Design review of a minibinder against a DUF982 domain-containing protein

The target is a DUF982 domain-containing protein from the Rhizobium/Agrobacterium group.

Target sequence: MERDNLHIFNPVIVSLGDAHADLTISSVEEAAEELLTEWPIDDSDRYYEAVKACLDCITSDADPDFARTAFVQAAEEAGMSIKGIISDIGSFQAV

Starting binder sequence: MRKRILEKYAKYAKEIAKDPEVAKWAEERAEEILNSDEYSPYEKVILIAMVYALARQLSRKKQ

Here is the predicted structure of the unmutated complex.
């Protein structure tokens, strides 16, 4: 079964550095995956704040945009470049 | 990836095992998630790994 209840937010494009392809993150679940797999700074206040925001969004009615903001802060702390935030309200719906 | 999330979970679980109170907290939160009808299997994997990440934070604050 496909994932039916992704917690979508306006996409954020992050650079992992060098000439690597940019990542487009468009859901709380995708942000959580990045925090849990290859995150370079995984023991800081910003990291834990981002993890908690994602957890809260999935388990409650918290606004996905709050998790997006926390993820961006953790990414900036980790030295990632934020290339843009795609604002296309008509393409995605929060659940 | 799912495999890499499970590897991170295993790392966190090993680290917090040294603190039985935190390990018990994490196990109880994980059991609540596993028994819930609200989440897909994929969501459960992510949620439990996040619980253990936060448990790691708790364990480190006690040291």

All structures and binding effects described here are computed rather than measured.

After M50K and Q57M, the binder is predicted to hold the target far more loosely than the starting sequence does. In the binder's third helix, M50 sits among target A32, L36, V51, C54 and L55, while Q57 rests on target Y48. The mutant cannot be placed reliably on the target. Burying a lysine charge in that hydrophobic patch is a likely cause, though the two changes are not separated.

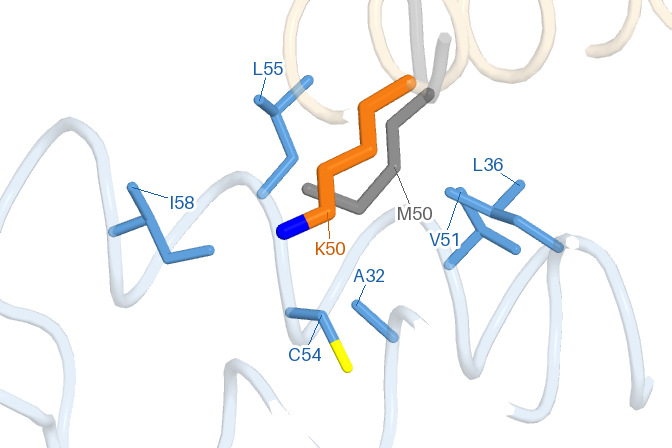
M50K is shown near target A32, L36, V51, C54 and L55, with the old side chain gray, the new one orange and target residues blue. Here and below, any dashes link polar atoms that lie close in one sampled model; the discussion ignores those that don't recur across predictions.

Next, Y12M is paired with M50W, and predicted binding is greatly diminished. The first-helix Y12 normally hydrogen-bonds to target Y47, but the mutant's contacts are unknown because its position is again uncertain. Tryptophan may be too bulky and rigid for the space methionine fills.

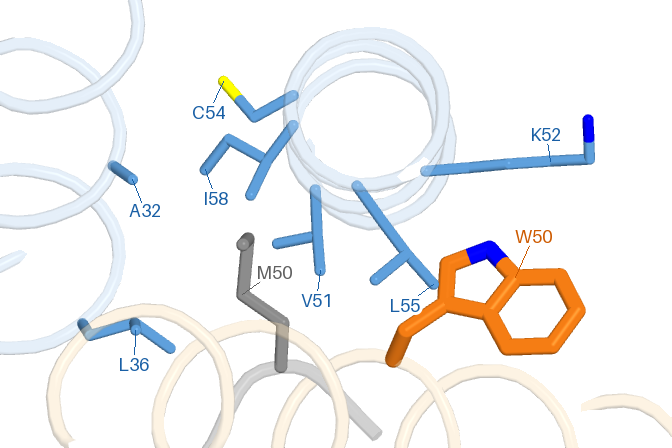
M50W is shown among target A32, L36, V51, C54 and L55.

If the binder undergoes E38K, its complex is expected to form about as readily as before. This loop glutamate has no lasting contact with the target, and lysine only grazes target T59, so the charge here seems to matter little. The starting design remains the parent sequence.

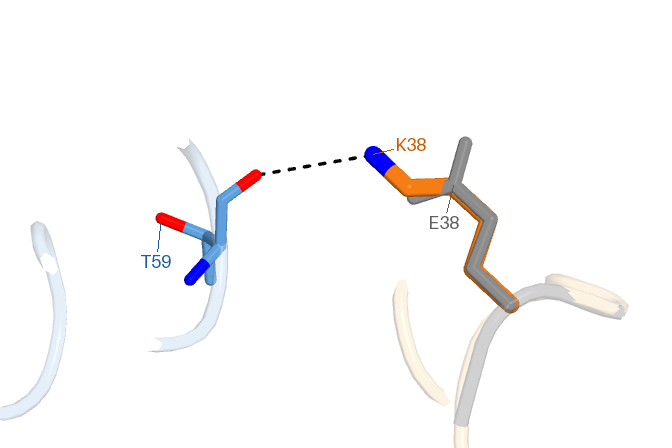
Binder change E38K is shown beside target T59.

With R29T and Y42R, the modelled binder holds on about as tightly as the parent sequence. Position 29, in the second helix, does not engage the target in either form. In the third helix, Y42 lies against target E33 and hydrogen-bonds to it, whereas arginine forms a salt bridge with it. This looks like an even exchange, and neither change is kept.

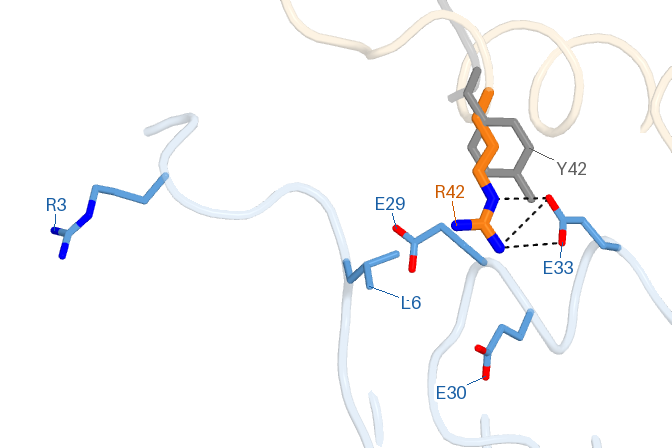
Y42R is shown near target E29, E30 and E33.

The combination of R4Y and Y42V diminishes predicted binding. R4, in the first helix, leans on target T37 and pairs with target E38. Neither new side chain makes a stable contact, and binder I5 and K11 also lose target L36 and D42, respectively. Removing polar anchors from two helices at once plausibly explains the decline.

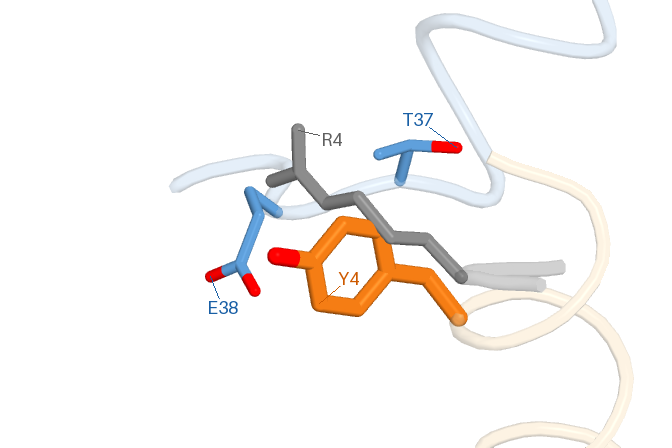
R4Y is shown beside target T37 and E38.

If the binder takes K11W and Y42D, the complex is predicted to form as readily as with the parent sequence, which stays in place. K11 gives up its salt bridge to target D42, Y42 gives up target E33, and neither replacement finds a partner. Both interactions appear dispensable, although new packing of binder K8 and I46 on those same target residues may compensate.

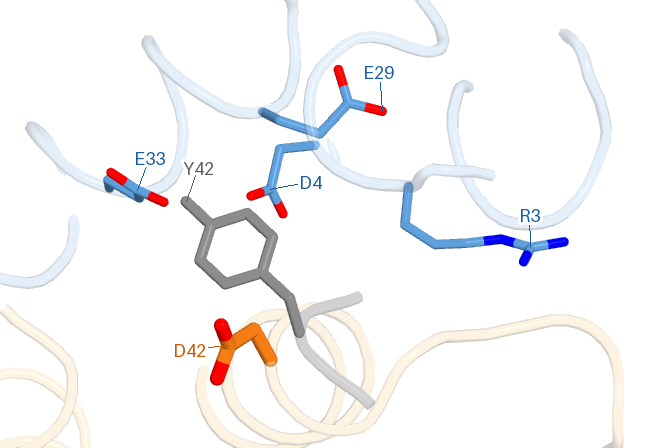
Y42D is shown near target R3, D4, E29 and E33.

After Y42T and R60E, the computed grip on the target is about the same, and the pair is not retained. Threonine loses the contact with target E33. Near the end of the third helix, R60 forms a salt bridge with target D43, while glutamate hydrogen-bonds to target Y48 instead, perhaps offsetting the loss. The repeated tolerance at position 42 suggests that R4Y was the costlier partner of Y42V.

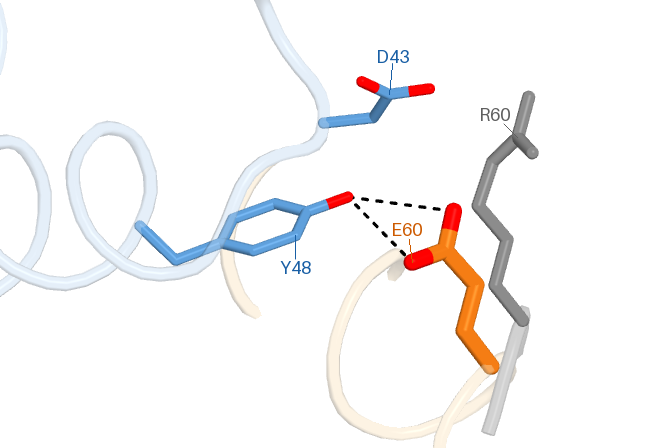
R60E is shown with target D43 and Y48.

Here Y12M is examined alone, and it enhances predicted binding. The hydrogen bond to target Y47 disappears, as does the salt bridge from binder K11 to target D42, and methionine makes no steady contact of its own. Elsewhere, binder I5 gains target T37 and binder V51 gains target L55. The helices may settle better against the target, but the contacts at position 12 do not explain the gain. This mutant becomes the parent sequence.

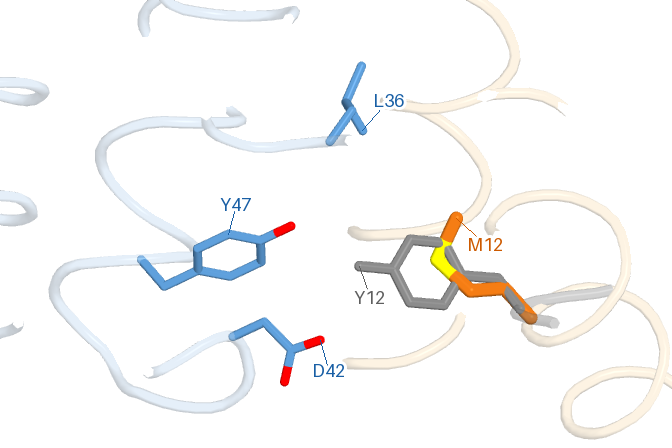
Y12M is shown near target L36, D42 and Y47.

With I46F and Q57R, the complex is expected to form less readily than with the new parent sequence. I46, in the third helix, touches target E29 and L36, whereas phenylalanine lies on E33. R57 keeps target Y48 and adds a salt bridge to target D45. Meanwhile, binder R4, I5 and K8 lose packing around target L36 and T37, suggesting that one or both larger side chains disturb the seating of the first helix.

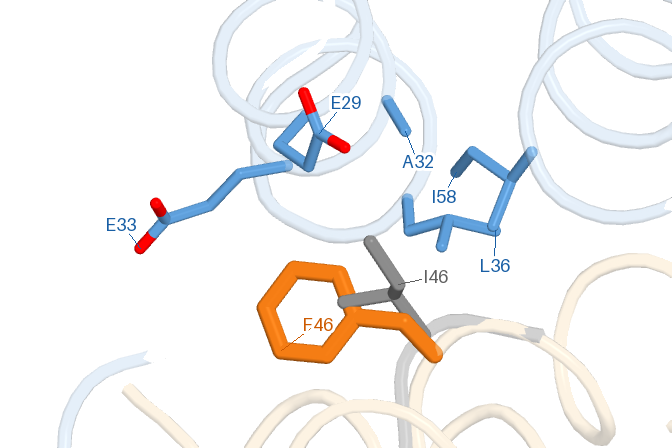
I46F is shown among target E29, A32, E33, L36 and I58.

After I5R and Q57Y, the binder is predicted to hold on more loosely than the parent sequence. I5 fits against target L36 and T37, but arginine merely brushes T37. Y57 spreads over target S44, D45 and Y48 and hydrogen-bonds to D45, yet binder R4, K8 and Y39 all lose packing. Extra contacts at this edge apparently cannot pay for a poorer fit elsewhere.

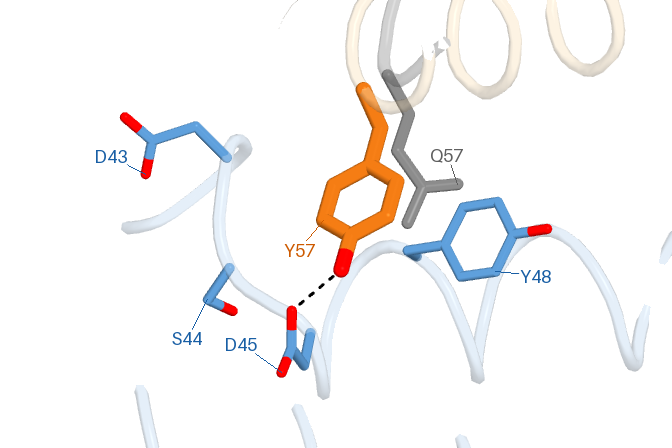
Q57Y is shown with target D43, S44, D45 and Y48.

The single change R56P diminishes computed binding. From the third helix, R56 forms a salt bridge with target D42 and hydrogen-bonds to both its backbone and target Y48. Proline scarcely reaches Y48, and binder R60 loses its hold on target D43. Proline can also distort a helix, so the cost may reflect backbone strain as well as the missing polar network.

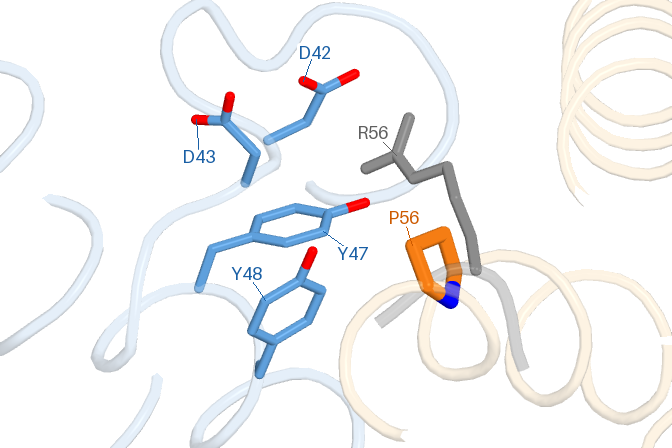
R56P is shown near target D42, D43, Y47 and Y48.

If the binder undergoes S40T and R56N, its complex is predicted to form less readily. Loop position 40 goes from no stable contact to a glancing one with target D4. N56, like proline, loses target D42 and only skims Y48, and packing by binder R4, K8 and R60 also recedes. Asparagine is polar, but probably lacks the reach and charge this site needs.

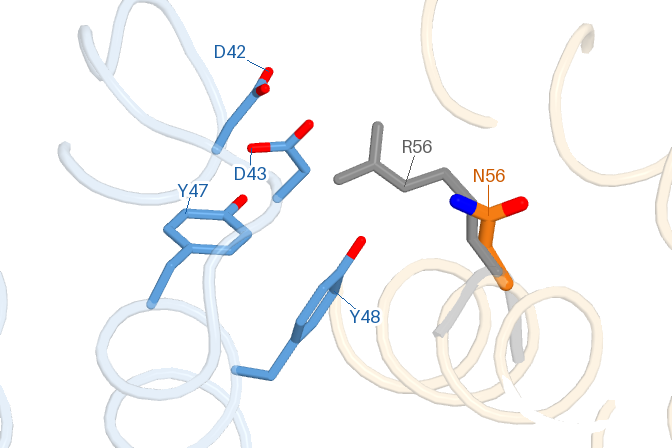
R56N is shown near target D42, D43, Y47 and Y48.

After Y42R and E43Q, the modelled binder holds the target more tightly than the parent sequence does. At the start of the third helix, E43 places a negative charge beside target E29. Glutamine removes that repulsion, hydrogen-bonds to E29 and the backbone of target N5, and rests against target E29 and I58. R42 forms a salt bridge with target E33. Since Y42R made little difference alongside R29T, E43Q is the likelier contributor, though it is not isolated. Both changes enter the parent sequence.

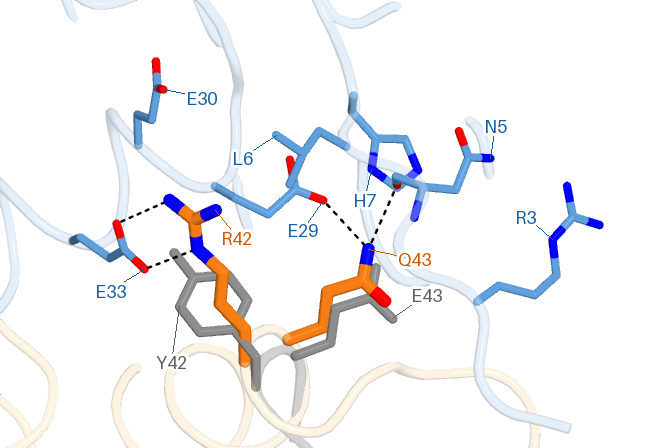
E43Q and Y42R are shown with target N5, E29, E30 and E33.

Here D37G and M50L are examined together, and predicted binding is essentially unaffected. Leucine meets the same target residues as methionine, namely A32, L36, V51, C54 and L55, so the patch appears to accept another aliphatic side chain of similar size. The loop glycine makes only fleeting contact with target M1, where aspartate had no steady partner. The parent sequence is unchanged.

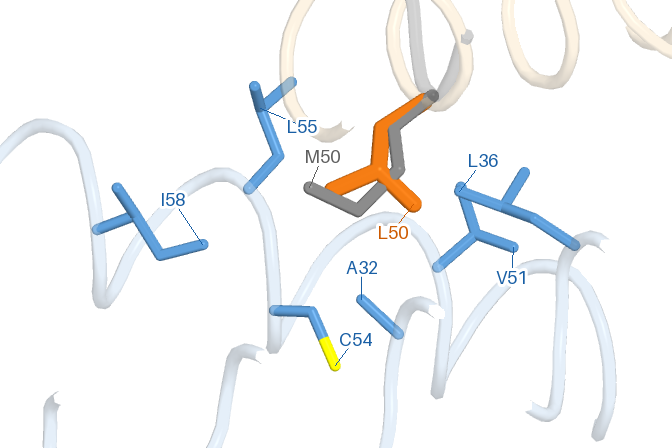
M50L is shown among target A32, L36, V51, C54 and L55.

When M50L comes with K62R instead, the complex is expected to form more readily. L50 again occupies the hydrophobic patch, while position 62, at the binder's tail end, makes no lasting contact as either residue. Binder A53 gains target V51, but binder I46 loses some packing. These contacts do not explain why this pair outperforms the previous one, and neither change can take sole credit. Both are carried into the parent sequence.

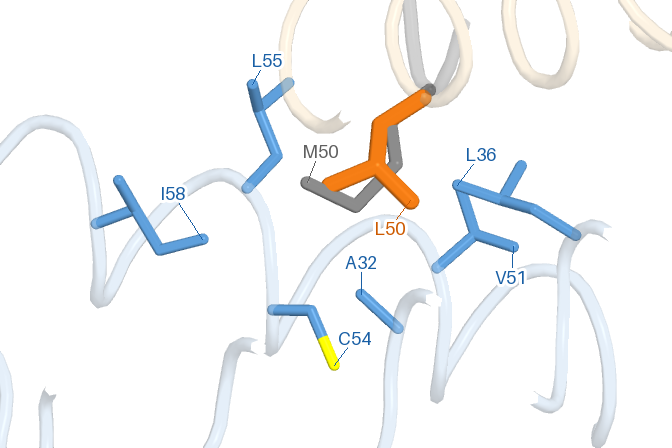
M50L is shown with target A32, L36, V51, C54, L55 and I58.

After R56N alone, the binder is predicted to hold on far more loosely than this parent sequence. The salt bridge to target D42 and the hydrogen bonds to its backbone and to target Y48 are gone. Binder R60 also releases target D43, and binder R4 comes off target T37. With no second change or proline involved, the result points to the arginine side chain itself as an anchor.

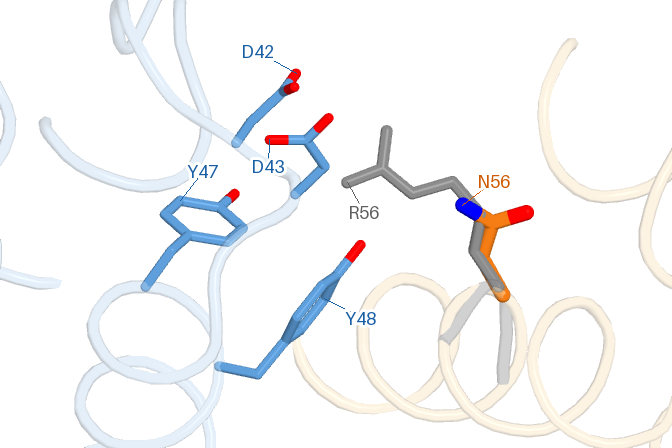
R56N is shown beside target D42, D43, Y47 and Y48.

Pairing D37G with Q43E greatly diminishes predicted binding. D37 gives up only a marginal contact with target E2. At position 43, glutamate loses the hydrogen bonds to target E29 and the N5 backbone and again brings like charges together. Because D37G was tolerated alongside M50L, the restored charge is the more probable cause, although glycine may add a cost.

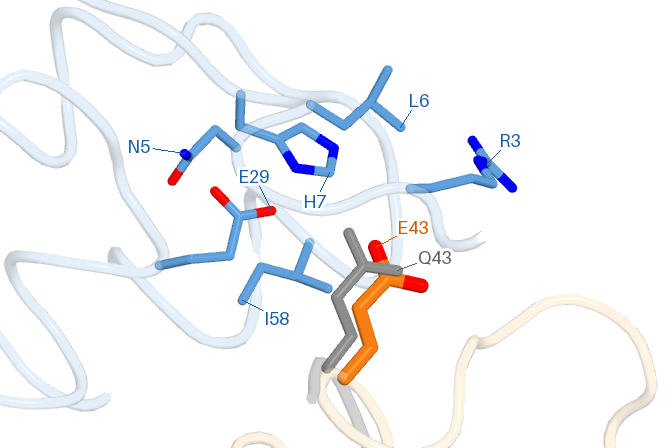
Q43E is shown near target N5, E29 and I58.

If the binder undergoes M1K and A53F, its complex is expected to form far less readily. Binder M1 lies on target E33 and T37, while lysine keeps E33 and pairs with target E34. In the third helix, A53 fits against target V51, whereas phenylalanine extends to target L36 and Y47, and binder K8 loses L36. The ring may crowd a closely packed region despite the added contacts, but its effect is not separated from that of M1K.

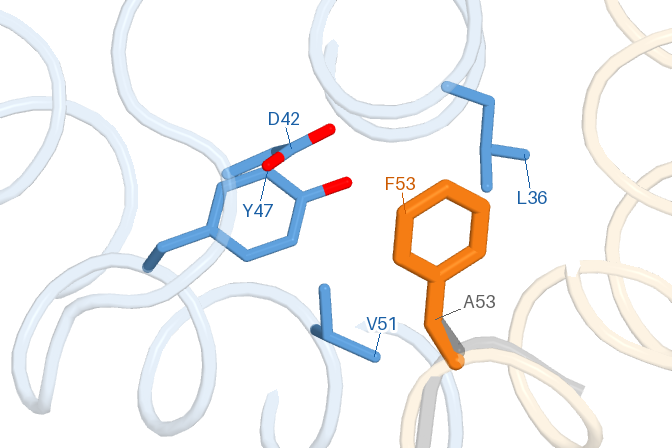
A53F is shown among target L36, D42, Y47 and V51.

The best design overall carries Y12M, Y42R, E43Q, M50L and K62R. It is predicted to bind far better than the starting sequence, and its interface is modelled with confidence.

Final binder sequence: MRKRILEKYAKMAKEIAKDPEVAKWAEERAEEILNSDEYSPRQKVILIALVYALARQLSRKRQ

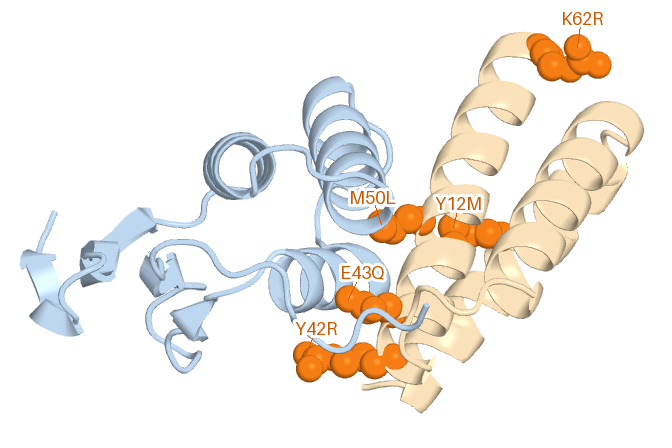
The whole final complex is shown with the target pale blue, the binder pale orange and the side chains that differ from the start as orange spheres.

The predictions favor a binder whose third helix lays a hydrophobic face on the target's helices. At its center, position 50 suits leucine or methionine against target A32, L36, V51, C54 and L55. Binder I46, L47, V51 and L54 surround it, with small alanines at 49 and 53, and loop residue Y39 covers target I58 and T59. From the first helix, R4, I5 and K8 add packing around target L36 and T37, with the two basic residues reaching target E38 and D42. Methionine is preferred to tyrosine at position 12, apparently indirectly.

Around that core the target is acidic, and the predictions favor basic or neutral polar partners. The clearest need is arginine at binder position 56, facing target D42 and Y48, followed by glutamine at 43, facing target E29 and N5. Binder positions 42 and 60 also carry arginines that form salt bridges, but appear more forgiving.

The same predictions argue against a short side chain or proline at 56 and, on the evidence of paired changes, against an acid at 43, lysine or tryptophan at 50, aromatic bulk at 46 or 53, and replacing R4 or I5. Added contacts at position 57 come with weaker predicted binding when the first helix loses its packing, so a new contact is best judged by what happens across the rest of the interface.